Mutations in a nanobody against a Bacteroidota response regulatory domain

The site on this response regulatory domain-containing protein from Bacteroidota posed a problem of mixed chemistry. A helix with exposed hydrophobic side chains lay between an aspartate and a partly polar loop, so a binder had to cover a greasy surface while accommodating charged and hydrogen-bonding groups at its edges. Every structure and binding outcome reported here was computed rather than measured.

Target sequence: MNARKKILVVDDNSIHLFLIQSILLDKNYDVTVADHPQKAVELVKQNEYHLIILDIMMPDMDGFQFLDFKNTLELNKNTPVIIVSAKTDSWSIKSAFDKGASDYITKPIENEIVVRKVRDILRKH

Starting nanobody sequence: QVQLVESGGGLVQAGGSLRLSCAASGFTLSSYLAAWYRQAPGKEREWVAAISRKGGRTKYADSVKGRFTISRDNAKNTVYLQMNSLKPEDTAVYYCYVIGSKEYWGQGTQVTVSA

Predicted structure:
């Protein structure tokens, strides 16, 4: 249990949350989900995570605003973030990395891509 | 060529049961998370239940917990929704939805629950 990597998944879409959660639980990760940004803010203030997977397009909070907030916290300032987005253009992807994302997953969400990118990030950190 | 086809809808009295089926053709369901959505007249489409690719994990909307059961038979390329203790507020068009490397929607099947 304590050996499992702790991952927070933030997305207001319940099916995307369940999909990503199910993929990662099958790989024996410790997964917490947040279905809105206020819950995600509370969780990162109180818990340390090894990785955050973040949908950038949420109604009440821009995911980049969440990234900025996370980076002010002692507890999770160095926690890597994978951005999930429907945008596939090179400018949107570059902008995410410029704003501090560690990696990027384009929608639709594919099992093998999620598994690979999570594994690779966790190996680096 | 690629299709999701729902069946099993119909008219039922409150308290009754129906079993919906969603059969996939042109692709293999075992690589996909499956879900049921529903849409009542004049309302937004809402998710109802979801099941993981291998069937070991399920999730339900609060409004249907304890009454509905999602299941799958990957050998038959089919997803099911068992609906028990039906209420008039369950009246809707029910859609099968799958997501994996792609997303597919079924055409929907009508469920009508009379008082």
């Amino acid at each position: 249990m304590n050996a499992r990597k702790k991952i927070l998944v933030v997305d207001d879409n319940s099916i995307h949350l369940f999909l990503i959660q199910s993929i990662l639980l099958d790989k024996n990760y410790d997964v917490t989900v947040a279905d809105h940004p206020q819950k995600a803010v509370e969780l990162v203030k109180q818990n340390e995570y090894h990785l955050i997977i973040l949908d950038i397009m949420m109604p009440d909070m821009d995911g980049f605003q969440f990234l900025d907030f996370k980076n002010t916290l002692e507890l999770n300032k160095n926690t890597p973030v994978i951005i999930v987005s429907a945008k596939t253009d090179s400018w949107s992807i570059k902008s995410a990395f410029d704003k501090g994302a560690s990696d990027y997953i384009t929608k639709p969400i594919e099992n093998e891509i999620v598994v690979r990118k999570v594994r690779d990030i966790l190996r680096k950190h | 060529q690629v299709q999701l086809v729902e069946s099993g809808g119909g008219l039922v009295q409150a308290g009754g049961s129906l079993r919906l089926s969603c059969a996939a053709s042109g692709f293999t369901l075992s690589s996909y998370l499956a879900a049921w959505y529903r849409q009542a007249p004049g309302k937004e489409r809402e998710w109802v239940a979801a099941i993981s690719r291998k069937g070991g994990r399920t999730k339900y909307a609060d409004s249907v917990k304890g009454r509905f059961t999602i299941s799958r038979d990957n050998a038959k390329n089919t997803v099911y929704l068992q609906m028990n203790s039906l209420k008039p507020e369950d009246t809707a068009v029910y859609y099968c939805y799958v997501i994996g490397s792609k997303e597919y929607w079924g055409q929907g099947t009508q469920v009508t629950v009379s008082a």

Residues were numbered sequentially along each chain, not by an antibody scheme, and all mutations were in the binder. Initially, binder Leu33, Ala50, Lys59 and Ile99 covered target Phe18 and Leu19, while framework residues Tyr37 and Trp47 met target Ile15. Binder Arg53 and Arg57 reached target Asn111 and Asp26, respectively. Each design was built from and compared with the best so far, termed the working design.

The first design combined I99V and S101F in CDR3, where Ile99 rested on target Leu19 and Ser101 on target Glu110. The prediction was that the pair weakened binding. Both new residues kept those partners, but binder Tyr37 lost target Ile15. The phenyl ring found no additional partner and may have been ill suited to the acidic loop.

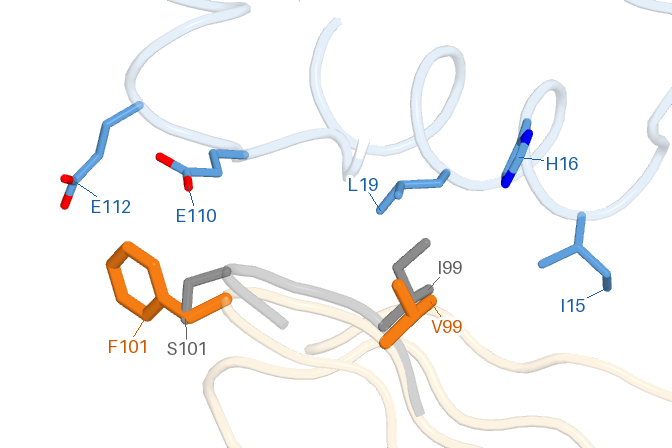
I99V and S101F near target Ile15, Leu19 and Glu110, with old side chains in gray, new ones in orange and target residues in blue. In every panel, a dashed line is a polar contact in that particular model; the text follows the consensus of the predictions, so the two can differ.

L33T in CDR1 was paired with S52M in CDR2. Leu33 covered target Phe18 and Leu19, whereas Ser52 only grazed target Phe18 and Ser22. Following these mutations, the modelled complex was much less stable. No reliable pose emerged, so the cause was uncertain; threonine may have covered the hydrophobic patch poorly, or methionine may have crowded it.

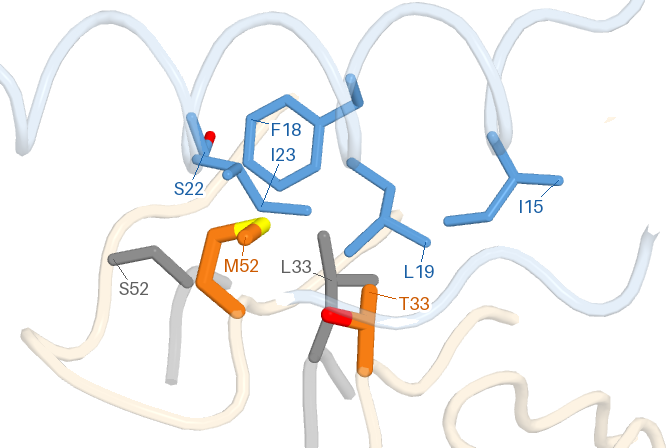
L33T and S52M with target Phe18, Leu19 and Ser22.

I99M and S101G replaced the CDR3 residues touching target Leu19 and Glu110. Under these mutations, predicted binding was better, and this became the working design. Met99 reached target His16 and Pro108 as well as Leu19, and Gly101 formed a main-chain hydrogen bond with the backbone of target Ile109. Methionine's reach and glycine's ability to let backbones approach could each have helped.

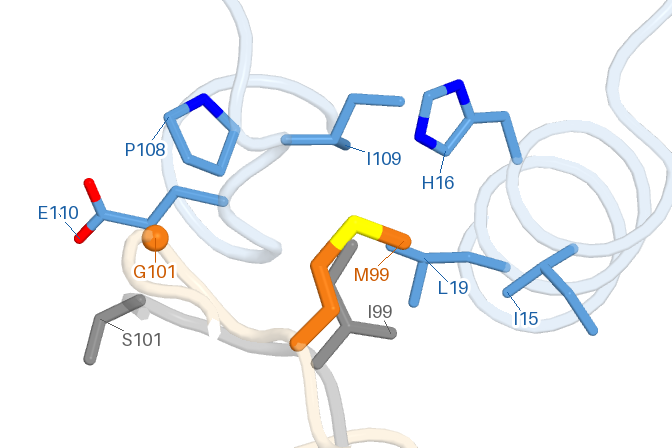
I99M and S101G beside target His16, Leu19, Pro108 and Ile109.

R57L and G101D altered both ends of the interface. Arg57 lay across target Phe18, Ser22 and Leu25 and formed a salt bridge with Asp26, while Gly101 bonded to target Ile109. Owing to the pair, the complex was predicted to weaken greatly. Leu57 kept the packing but not the salt bridge, and Asp101 lost the backbone bond and sat near the like-charged target Glu110, a plausible penalty. Binder Trp47 and Glu103 also lost target Ile15 and Pro108, respectively.

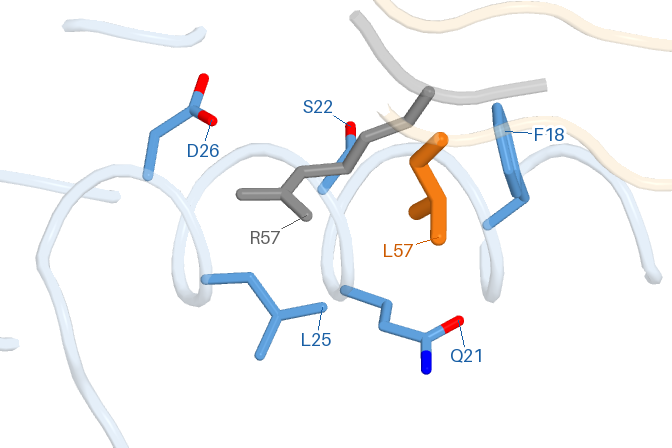
R57L with target Phe18, Ser22, Leu25 and Asp26.

T58L changed a CDR2 residue at the fringe of target Phe18, and G101S restored serine in place of the glycine bonded to target Ile109. They yielded a binder expected to grip the target less firmly than the working design. Leu58 remained peripheral, while Ser101 lost the backbone bond and only brushed target Pro108 and Glu110. Even a small side chain may have hindered close approach.

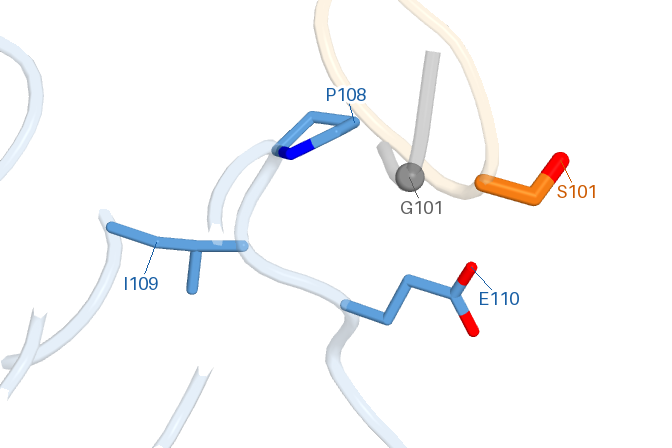
G101S beside target Pro108, Ile109 and Glu110.

I51R and G101N replaced a CDR2 residue marginally touching target Phe18 and, again, the glycine bonded to target Ile109. The models suggested that binding weakened sharply. Arg51 gained nothing, Asn101 gave up the bond for faint contact with target Asn111 and Glu112, and binder Arg57 lost target Ser22. A displaced CDR3 was one possible cause, and a charge at the usually inward-facing position 51 was another.

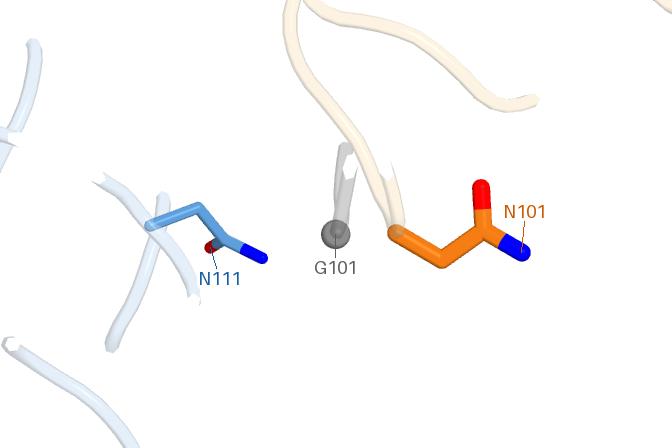
G101N near target Asn111, with the old binder laid onto the new pose.

L33I was combined with Y97Q. Leu33 contacted target Ile15, Phe18 and Leu19, and Tyr97 in CDR3 skimmed Ile15. Following these mutations, the modelled complex was about equally stable, and the working design was retained. Ile33 still covered Phe18 and Leu19, and Gln97 made no lasting contact. The bond to target Ile109 gave way to one between binder Gly100 and target Asn111, and binder Arg53 gained a salt bridge with target Asp26, so gains and losses may have balanced.

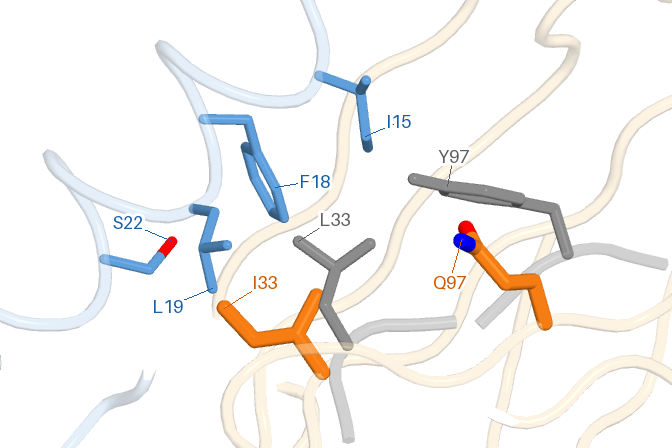
L33I and Y97Q with target Ile15, Phe18 and Leu19.

R53M and R57Y removed two CDR2 arginines, the first now hardly reaching target Asn111 and the second spanning target Phe18, Ser22, Leu25 and Asp26. Under these mutations, predicted binding was essentially unaffected, and neither was carried forward. Met53 settled against target Ile23 and Asn111, while Tyr57 preserved the helix packing without the salt bridge. The added nonpolar contact may have offset the lost charge pair.

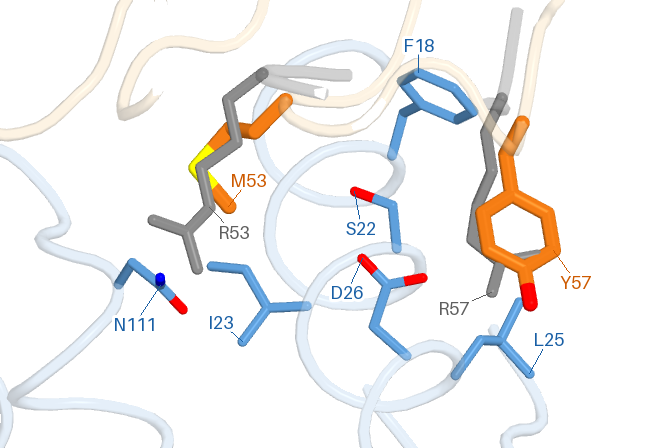
R53M and R57Y with target Phe18, Ile23, Leu25, Asp26 and Asn111.

R53M was next paired with S31V in CDR1; both original residues made only slight contact with target Asn111. Owing to this pair, the complex was predicted to strengthen, and it became the working design. Met53 lay against target Ser22 and Ile23, and the Val31 backbone hydrogen-bonded to target Asn111. Binder Arg57 added a bond to the target Ser22 backbone, and the CDR3 backbone bond shifted from Gly101 with target Ile109 to Gly100 with target Asn111. Methionine probably suited the surface near Ile23, although its share of the gain was not isolated.

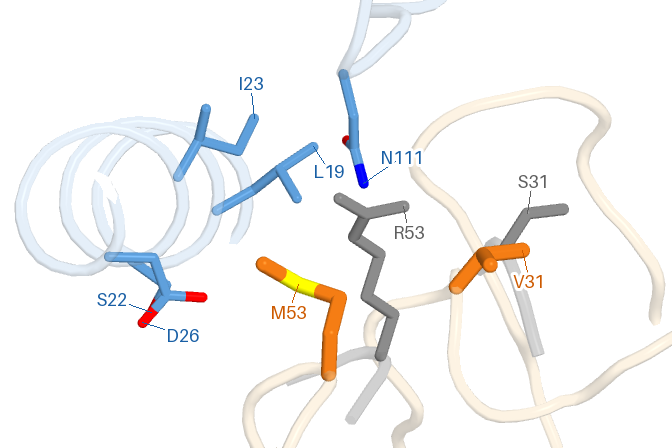
S31V and R53M beside target Ser22, Ile23 and Asn111.

R57N and G101R followed. Arg57 had its helix packing, hydrogen bonds to target Ser22 and salt bridge with target Asp26, whereas Gly101 lay loosely along target Pro108 to Glu110. The mutations yielded a binder predicted to hold the target far less firmly. Arg101 formed a salt bridge with Glu110, but Asn57 retained only packing with target Phe18 and Ser22, and binder Val31 and Gly100 lost their bonds to target Asn111. One new charge pair apparently could not repay these losses.

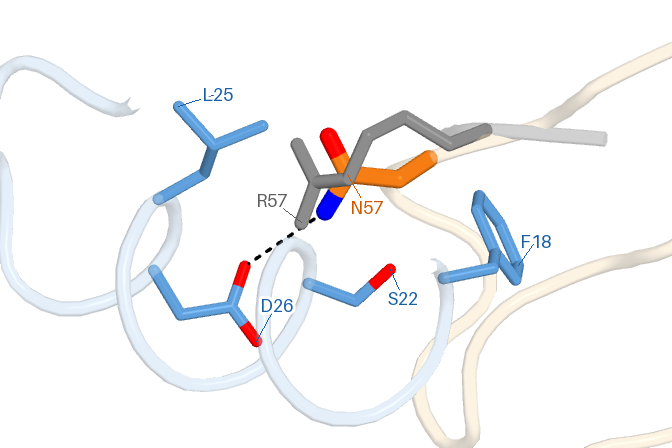
R57N with target Phe18, Ser22, Leu25 and Asp26.

I51H and R57H put histidines in place of Ile51, at the edge of target Phe18, and Arg57, which stretched from Phe18 to Asp26. The calculations indicated much weaker binding. His51 stayed peripheral, and His57 kept the packing and hydrogen-bonded to Asp26, but lost the salt bridge and the bonds to target Ser22. A shorter, largely neutral ring was probably an incomplete substitute for arginine, though His51 may also have disturbed CDR2.

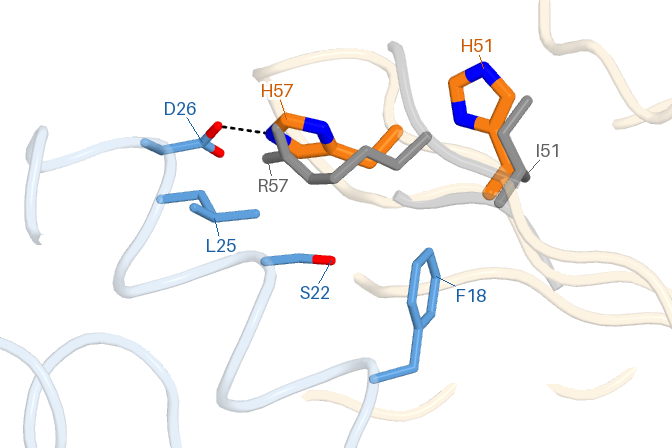
I51H and R57H near target Phe18, Ser22, Leu25 and Asp26.

M53L and R57V shortened the residue resting on target Ser22 and Ile23 and the one bridging to target Asp26. Following these mutations, the computed complex was far less stable. The pose was too uncertain to assign contacts, although valine could supply neither the reach nor the charge of arginine.

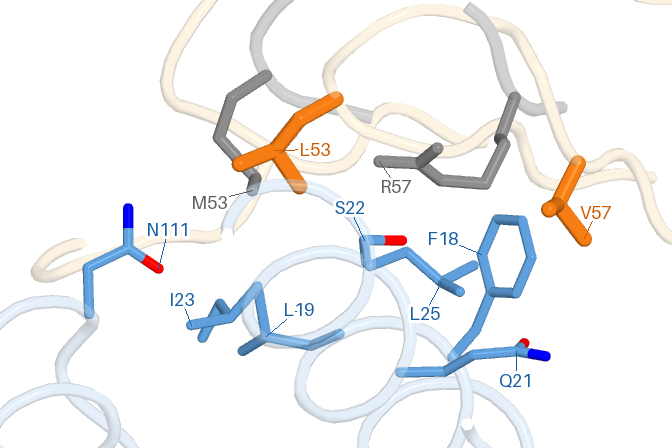
M53L and R57V with target Phe18, Ser22, Ile23 and Leu25.

G100V and G101Q added side chains to CDR3, where Gly100 bonded to the backbone of target Asn111 and Gly101 skirted target Pro108 to Glu110. Under these mutations, predicted binding was much worse. No dependable pose was obtained, but the added bulk may have kept the two backbones apart.

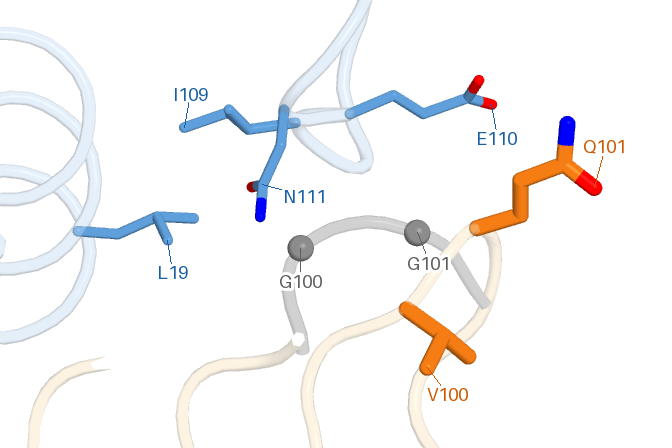
G100V and G101Q near target Ile109, Glu110 and Asn111, with the variant laid onto the earlier design's pose.

Y97V and M99H changed a tyrosine with no persistent target contact and a methionine touching target Ile15, His16 and Leu19. Owing to these mutations, the modelled complex strengthened, and it became the working design. Val97 also made no steady contact, His99 touched only Ile15, and binder Glu103 lost target Pro108. The contacts did not explain the gain.

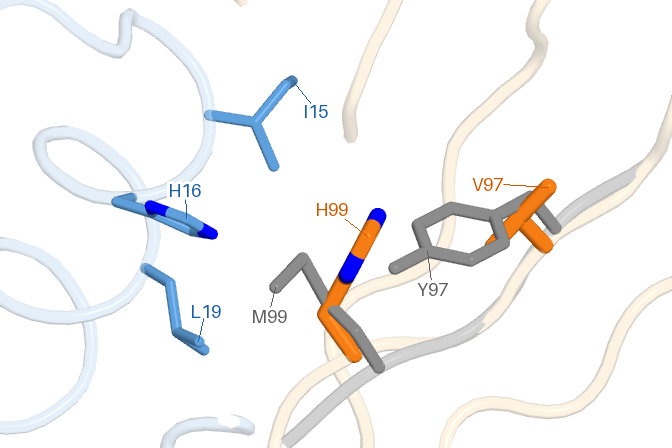
Y97V and M99H with target Ile15, His16 and Leu19.

M53F and G101Y introduced aromatic rings where Met53 met target Ser22 and Ile23 and where Gly101, in this model, again bonded to target Ile109. They yielded a binder with a far weaker predicted grip than the working design. Phe53 added target Leu19 and Asn111, and Tyr101 lay against target Asn111 and Glu112, but the backbone bonds from binder positions 31 and 101 disappeared. The rings may have gained surface contact at the expense of close fit.

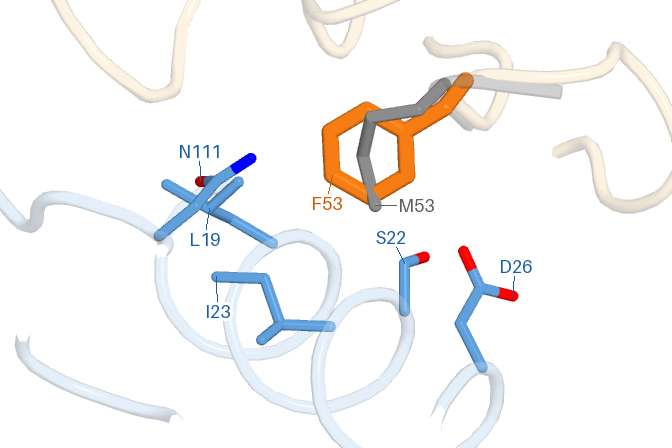
M53F beside target Leu19, Ser22, Ile23 and Asn111.

L33I and R57H replaced the leucine covering target Phe18 and Leu19 and the arginine lying along the helix to target Asp26. The prediction was that binding weakened greatly. Ile33 kept both partners and added target Ile15, whereas His57 retained only target Phe18 and Leu25; binder Trp47 lost target Ile15, and Gly100 its bond to target Asn111. Because L33I had been tolerated in another pairing, the loss of arginine was the likelier cause.

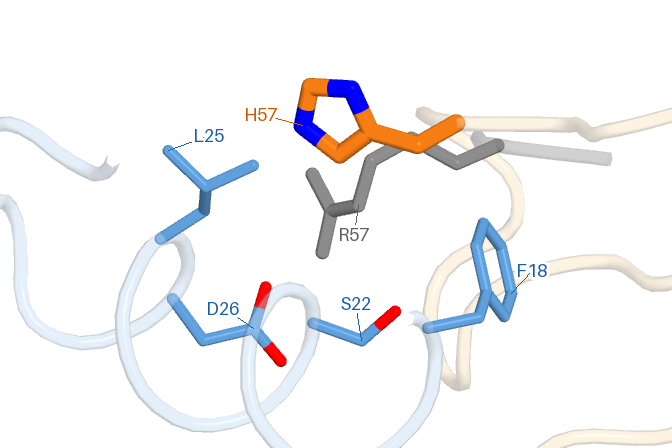
R57H with target Phe18, Ser22, Leu25 and Asp26.

The best design overall was the one that introduced Y97V and M99H. It differed from the start by S31V, R53M, Y97V, I99H and S101G, was predicted to bind far better, and had a confidently modelled interface.

Final nanobody sequence: QVQLVESGGGLVQAGGSLRLSCAASGFTLSVYLAAWYRQAPGKEREWVAAISMKGGRTKYADSVKGRFTISRDNAKNTVYLQMNSLKPEDTAVYYCVVHGGKEYWGQGTQVTVSA

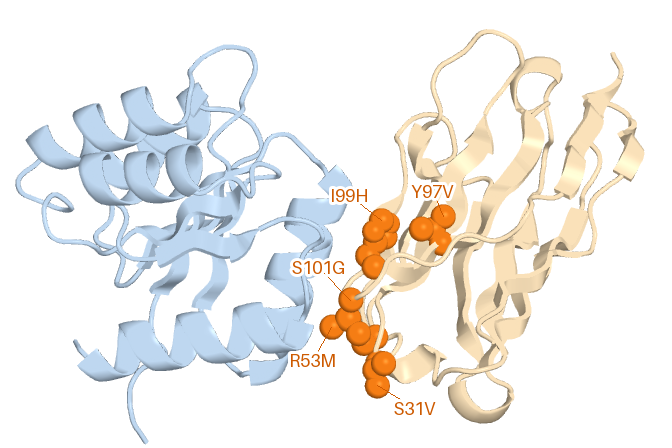
The whole final complex, with the target in pale blue, the binder in pale orange and side chains that differ from the start as orange spheres.

Overall, the predictions favored nonpolar cover for the target helix: binder Leu33 over Phe18 and Leu19, Ala50 and the Lys59 chain beside Phe18, Trp47 and His99 at Ile15, and flexible Met53 against Ser22 and Ile23. At binder position 57 they favored arginine, long enough to cross target Phe18 and Leu25 and charged to pair with Asp26; only the design carrying tyrosine there held level. Along the target loop they favored backbone hydrogen bonds, from binder Val31 and Gly100 to Asn111 and from Gly101 to Ile109. Because mutations always came in pairs, individual assignments remained inferences, but the models argued against shorter residues at position 57, polar replacements for Ile51, and any side chain in place of the two CDR3 glycines, even one offering a salt bridge.